# Editing a minibinder against a CMP/dCMP-type deaminase domain

The target was a CMP/dCMP-type deaminase domain-containing protein.

Target sequence: MDSPESQDHKTSMQHALELAKKSPPKPTNFRVGAILVRLEDGHISAEGYTLELPGNTHAEECCLLKLAEEHSTTEEGLEAVMKSPHALYTTVEPCFKRLSGKLPCVERVLRQRSWIKKVYVGVLEPETFVGKNPGRQLLEEGGVEVHYVPGFEEEILAVAAAGHTS

Starting binder: NNRLLLLILMFKIMEILQDFFPEEILLEFLKMMREIKRLFDQGKFEEAIEAFKKFKEEVVKALEELKEFMEEAYEDFKEIVEEERRKRNQ

In silico complex, binder last:
Amino acid sequence: MDSPESQDHKTSMQHALELAKKSPPKPTNFRVGAILVRLEDGHISAEGYTLELPGNTHAEECCLLKLAEEHSTTEEGLEAVMKSPHALYTTVEPCFKRLSGKLPCVERVLRQRSWIKKVYVGVLEPETFVGKNPGRQLLEEGGVEVHYVPGFEEEILAVAAAGHTS
Amino acid sequence: NNRLLLLILMFKIMEILQDFFPEEILLEFLKMMREIKRLFDQGKFEEAIEAFKKFKEEVVKALEELKEFMEEAYEDFKEIVEEERRKRNQ
Repeated sequence: MDSPESQDHKTSMQHALELAKKSPPKPTNFRVGAILVRLEDGHISAEGYTLELPGNTHAEECCLLKLAEEHSTTEEGLEAVMKSPHALYTTVEPCFKRLSGKLPCVERVLRQRSWIKKVYVGVLEPETFVGKNPGRQLLEEGGVEVHYVPGFEEEILAVAAAGHTS
Repeated sequence: NNRLLLLILMFKIMEILQDFFPEEILLEFLKMMREIKRLFDQGKFEEAIEAFKKFKEEVVKALEELKEFMEEAYEDFKEIVEEERRKRNQ
């Protein structure tokens, strides 16, 4: 419940980071990776990365959409079929707000809070960064714990921005 | 470190902008952000602040709804610069 669990989080974050490397390294794409892990046994139920699916898709979004397809249901139907608690590992925090009106990934995760109980992130955003960002607070208030996995920030951001060239 | 903080800020900005603009416009904004990072890395802080201000103005001109977001991002950038200046004065 201690050191082995901590090493499990780092292994899962490394896995999410490897998925981020599959995202196209376009100049405008910031590459993010995510996995859904069943808490009872560590099974990886879904994997995703930015732009894996059409439509400017986020890594978390891809995880949920692919899992829904696997279960022959919609994203909304996942609560009826997902019986075991899961953790989401994502290289960066789920977006709180999409000013375009598209569904943000914080809300997608909250809609699955009956079975997504924890979110682990590899890049820790400063508390006052980019104005007030209540995404972590909203997740916590909804019963979804948010945890930081240290040691990956520089590599995550290097992979995310790999499409940048001078 | 403040270079890492700047990368995080630029990621957040592009995350928001990607929903609104076609790739051609995003590439123009990315060029502006690369210039800001270049100036910051070179310690040309006054020029970096002015470049960020122009970047903010161009985004807001393209879509007024982004004004509050860009103002907050600009304030965060100025704080990153201020922290780097303090670090250099030690």

All structures and effects on binding were computed rather than measured, with each verdict reflecting how a structure prediction model rated the interface.

## Helix 1 and position 76 on helix 4

Step 1 was L4N, near the start of binder helix 1, where Leu4 lay against target Glu154 and Leu157. The design ranked better and became the running best. Asn4 stayed against Leu157 and formed a hydrogen bond to Glu154, suggesting that an amide suited this acidic neighbour better than a hydrocarbon did.

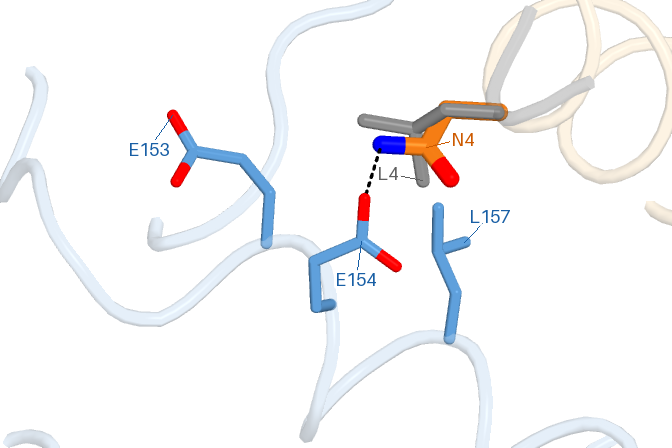
L4N beside target Glu153, Glu154 and Leu157, with the old side chain gray, the new one orange and target residues blue. Dashes in these pictures mark polar contacts in a single prediction; the text follows the consensus of the predictions, so the two can differ.

Step 2 combined F20V/K37L/D76N. Binder Phe20 touched target Leu99 and Ser100, while Lys37 on helix 2 had no lasting partner. Asp76 on helix 4 met target Phe129 and hydrogen-bonded to the Val130 backbone. The predicted effect was negative, and the edits were dropped. Val20 reached only Leu99, neither Leu37 nor Asn76 held a contact, and binder Asp19 lost its salt bridge to target Lys102. Losing the Asp76 bond was a plausible cause, though it was not isolated.

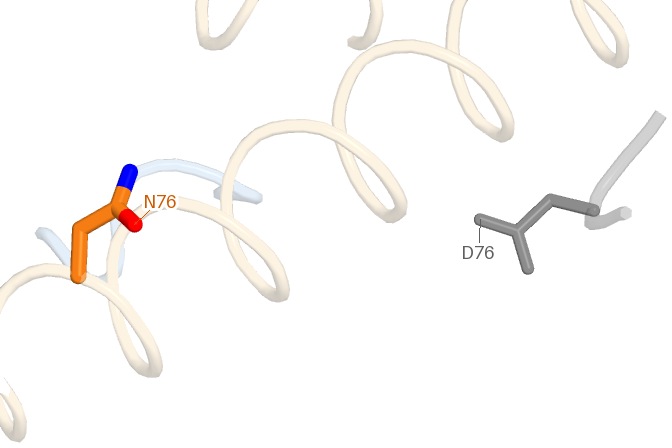
D76N, with the old binder laid onto the new pose and no target residue near enough to draw.

Step 3 made I8K/K12R on helix 1. Ile8 sat among target Val123, Glu125, Phe129 and Leu157, and Lys12 formed a salt bridge with Glu125. This design ranked lower and was set aside. It could not be placed reliably on the target, so its contacts were unknown. Putting a charge into the largely hydrophobic site of Ile8 seemed a likelier problem than exchanging lysine for arginine.

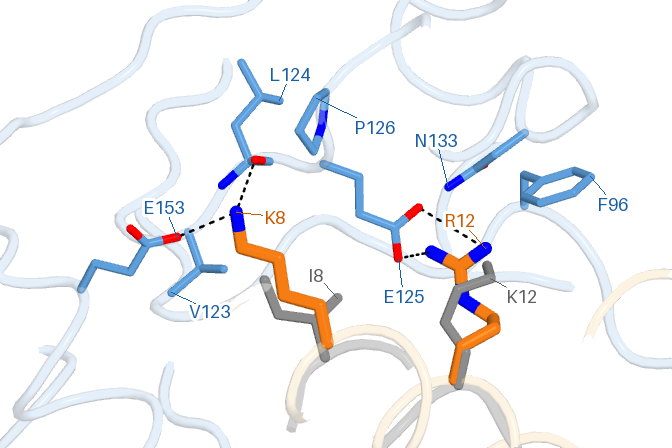
I8K/K12R with nearby target residues, including Val123, Leu124, Glu125 and Pro126.

Step 4 introduced L5D/E15Q/F20V along helix 1. Leu5 touched target Pro126, Glu15 touched target His58, and Phe20 covered target Leu99 and Ser100. The combination was predicted to boost binding, and all three edits were carried forward. Asp5 kept Pro126, Gln15 only grazed target His58 and Cys95, and Val20 kept Leu99. Binder Asp19 gave up target Lys102 but gained packing against Arg98 and a bond to the Leu99 backbone, so it may have settled more favorably on that loop. No single edit could be credited, although F20V evidently did not always bring a penalty.

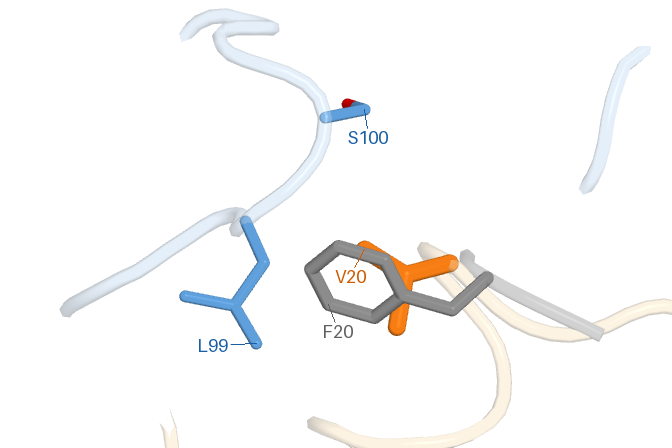
F20V beside target Leu99 and Ser100.

Step 5 tested D76E alone, at the aspartate that met target Phe129 and the Val130 backbone. It ranked worse, so Asp76 stayed. Glu76 still touched Phe129 but lacked the hydrogen bond. Because the charge was unchanged, the likely issue was reach: an extra methylene could carry the carboxylate past its backbone partner.

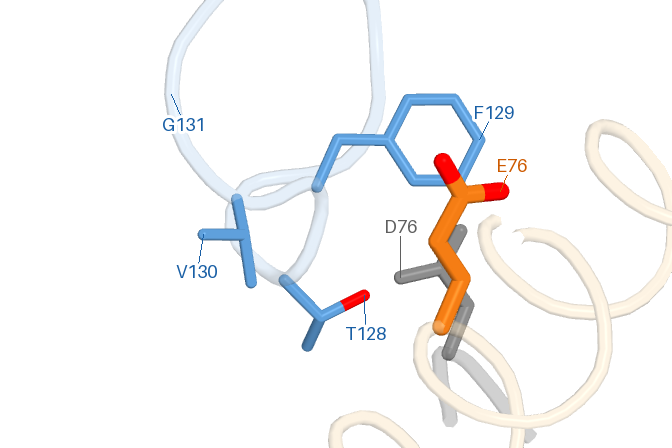
D76E beside target Thr128, Phe129, Val130 and Gly131.

## The nonpolar face of helix 1

Step 6 was L7F/M14H. Binder Leu7 rested on target Leu157, and Met14 on target Thr28 and Phe30. The pair was inferior by the score and was not kept. Phe7 added target Ala161 and His14 bonded to the Thr28 backbone, but binder Ile16, Asp19 and Leu30 lost packing against target Leu99, Ser100 and Pro27, respectively. The rigid rings may have shifted the binder, buying local contacts at the expense of others.

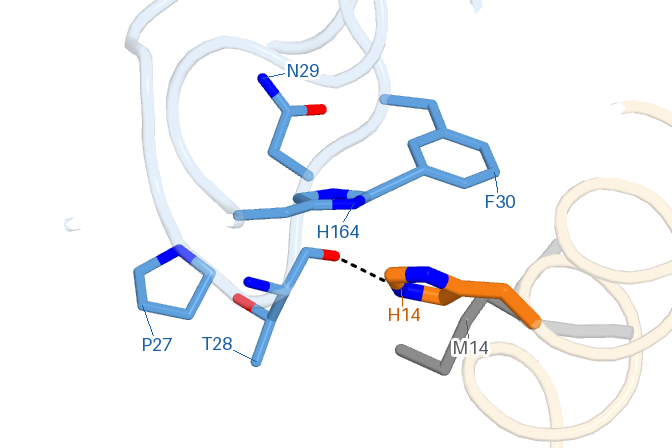
M14H among target Pro27, Thr28, Asn29, Phe30 and His164.

Step 7 made L9N/F11N/Q18A. Binder Leu9 touched target Phe129, and Phe11 nestled against target Phe30, Val32 and Val92. Gln18 lightly brushed target Asn56 and the stretch from Thr28 to Phe30. The design ranked far lower, leaving the running best unchanged. Asn9 touched Phe129 and Val130, and Ala18 only skimmed Asn56. Asn11 kept Phe30 and bonded to target His164 but no longer reached either valine. A new polar bond probably could not repay the lost hydrophobic burial, though the other edits may have contributed.

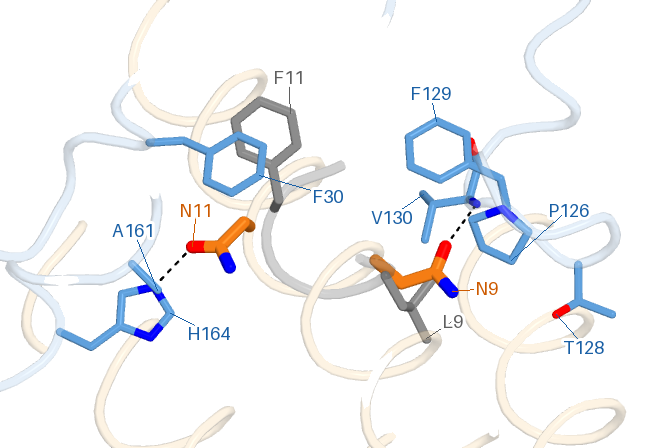
F11N and L9N with target residues including Phe30, Phe129, Val130 and His164.

## Helices 2 and 4 and the target loops

Step 8 tried M33Q on helix 2, where Met33 had no persistent contact with the target. The ranking was about the same, and the edit was not adopted. Gln33 also found no partner. The binder lost the bond from Asn4 to target Glu154 and the contact from Leu30 to target Pro27, with no evident cost.

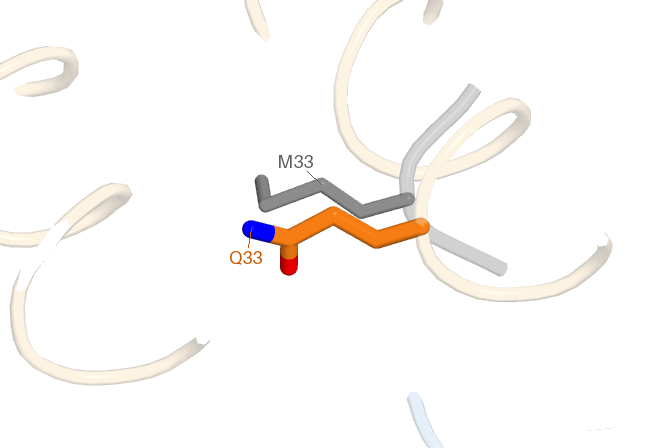
M33Q, with no target residue near enough to draw.

Step 9 combined Q18M/E23D/I80V. Binder Gln18 and Glu23 both sat at the fringe of target Thr28, and Ile80 on helix 4 leaned on target Phe129. These edits were predicted to diminish binding and were discarded. Met18 lay against target Thr28, Asn29 and Phe30, and Asp23 bonded to Thr28. However, Val80 scarcely reached Phe129, and binder Asn1 lost a bond to target Glu154. Those losses may have outweighed the gains around Thr28.

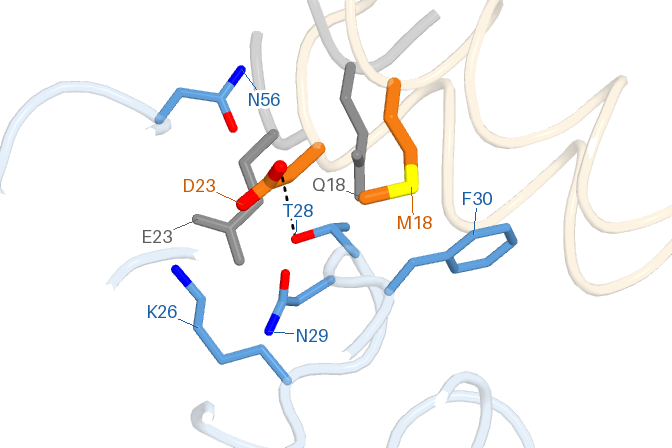
Q18M and E23D beside target Lys26, Thr28, Asn29, Phe30 and Asn56.

Step 10 was E23W/E72Q/I80F. Binder Glu23 grazed target Thr28, while Glu72 and Ile80 on helix 4 touched target Gly131 and Phe129, respectively. The predicted effect was strongly negative, and the running best stood. No dependable binding arrangement emerged, so contacts could not explain the result. Crowding by the larger aromatic side chains was one possibility.

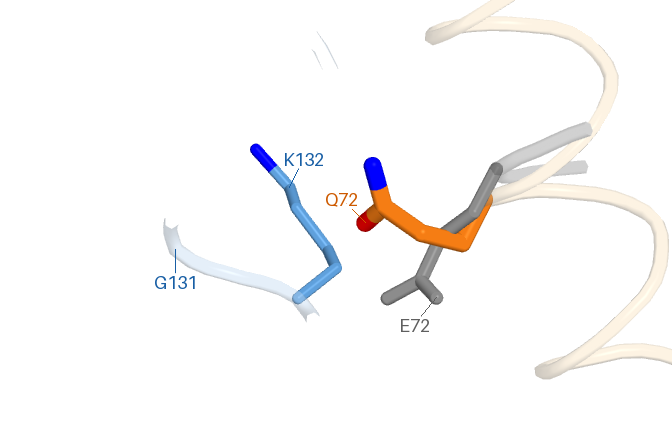
E72Q beside target Gly131 and Lys132.

Step 11 made K12I/D76V. Binder Lys12 paired with target Glu125 and bonded to the Gly131 backbone, while Asp76 touched Phe129 and bonded to the Val130 backbone of the same loop. The variant ranked worse and was dropped. Ile12 still touched Glu125 and Val76 still touched Phe129, but hydrocarbon side chains could supply neither the salt bridge nor the hydrogen bonds. This loop appeared to need polar partners as well as packing.

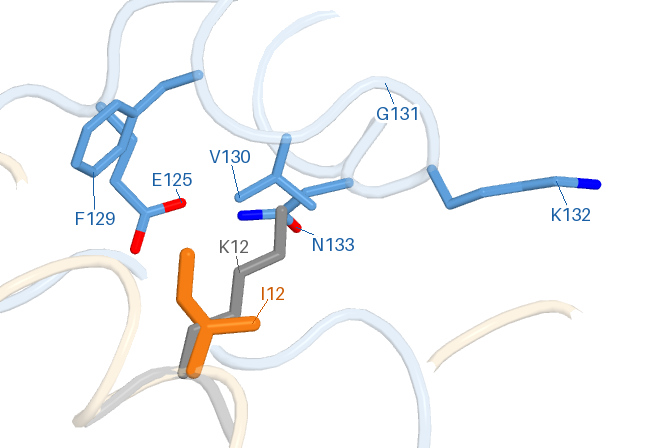
K12I with target residues including Glu125, Phe129, Val130 and Gly131.

Step 12 paired L30A/E79I. Leu30 on binder helix 2 lay against target Pro27 and His164, and Glu79 on helix 4 had no regular partner. The design ranked far higher and became the running best. Ala30 retained Pro27, Ile79 lightly touched target Thr128 and Val130, and binder Glu23 now packed against target Thr28 and hydrogen-bonded to it. The smaller alanine may have let helix 2 seat better, while isoleucine removed a charge near Val130. Their contributions were not separated.

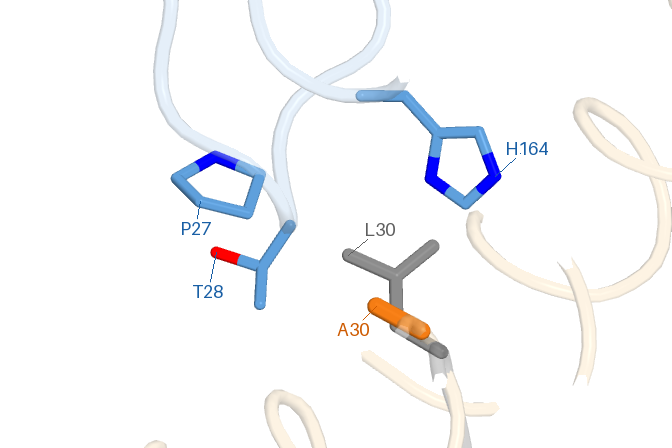
L30A beside target Pro27, Thr28 and His164.

Step 13 was M33Q/A73Q, at positions on helices 2 and 4 that had no sustained target contact. It was far inferior by the score and was rejected. Gln33 just reached target Phe30, and Gln73 had no partner. Meanwhile binder Ile8, Met14 and Glu72 lost target Phe129, Thr28 and Gly131, respectively. Since M33Q alone had been neutral, the bulkier residue at 73 may have disturbed the binder's own packing, although that earlier test preceded L30A/E79I.

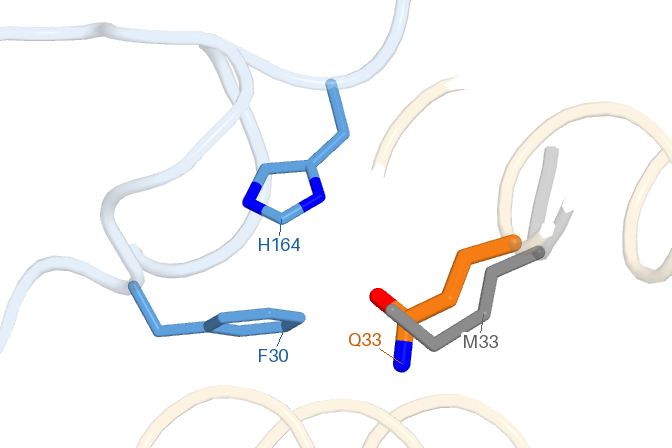
M33Q beside target Phe30 and His164.

## Around target Thr28 and Leu99

Step 14 tested L26F on helix 2, where Leu26 rested against target Thr28. This single edit ranked far worse, so leucine was retained. Phe26 still touched Thr28, but binder Glu23 lost its bond to that residue. Farther away, binder Gln15 lost target His58, and Asp19 traded packing against target Leu99 for bonds to Ser100. The ring was probably too bulky for this spot and displaced its neighbours.

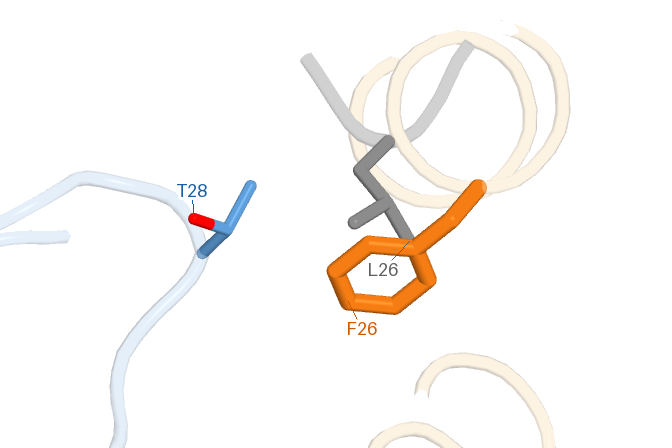
L26F beside target Thr28.

Step 15 made I16V on helix 1, where Ile16 then touched target Lys97. The predicted effect was neutral, and Ile16 stayed. Val16 made only glancing contact with target Leu99, suggesting that the extra carbon of isoleucine mattered little here.

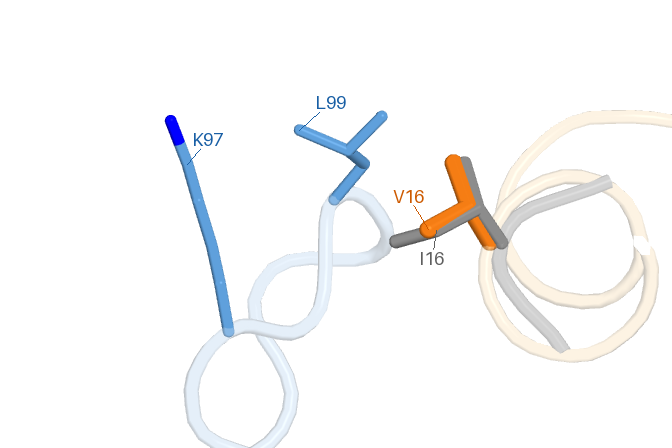
I16V beside target Lys97 and Leu99.

Step 16 combined L9H/L27R/A30I. Binder Leu9 touched target Phe129, Leu27 spanned target Pro27 and Thr28, and Ala30 met Pro27. The set was predicted to diminish binding sharply and was not kept. His9 held Phe129, Arg27 kept only Pro27, and Ile30 moved onto Thr28. Binder Ile8, Gln15 and Asp19 lost packing against target Phe129, His58 and Leu99, respectively. The result fitted a preference for a small residue at position 30, but replacing the leucines with polar residues could also have caused it.

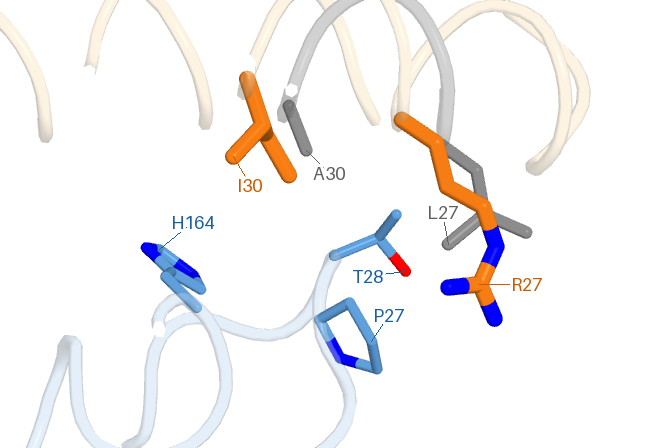
L27R and A30I beside target Pro27, Thr28 and His164.

## The whole interface

The best design overall came from step 12 and carried L4N/L5D/E15Q/F20V/L30A/E79I. It ranked far better than the start, and its interface was predicted with confidence.

Final binder: NNRNDLLILMFKIMQILQDVFPEEILLEFAKMMREIKRLFDQGKFEEAIEAFKKFKEEVVKALEELKEFMEEAYEDFKIIVEEERRKRNQ

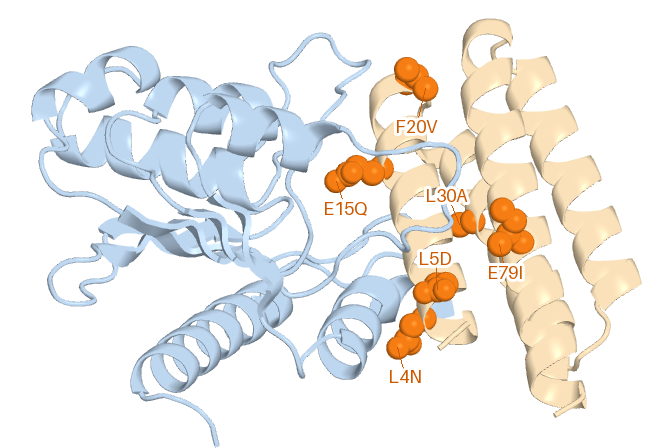
The final complex, with the target pale blue, the binder pale orange and side chains that differ from the start shown as orange spheres.

The predictions favored a hydrophobic face on binder helix 1, with Ile8 against target Val123, Pro126, Phe129 and Leu157, and Phe11 against target Phe30, Val32 and Val92. Binder Leu9 and Ile80 added cover for Phe129. Around that core, they favored polar groups with suitable reach: Asn4 to target Glu154, Lys12 to target Glu125, Asp19 to target Asn56 and Arg98, and the short Asp76 to the target Val130 backbone. On helix 2, the preferred combination was Glu23, Leu26, Leu27 and a small Ala30, facing target Pro27 and Thr28.

The clearest things to avoid, from single edits, were phenylalanine at binder position 26 and a longer acid at 76. Combined edits also argued against polar residues in the hydrophobic core, nonpolar replacements for Lys12 and Asp76, and added bulk at 30 or 73. A new local contact often came with losses elsewhere, and the predictions favored the fit of the interface as a whole.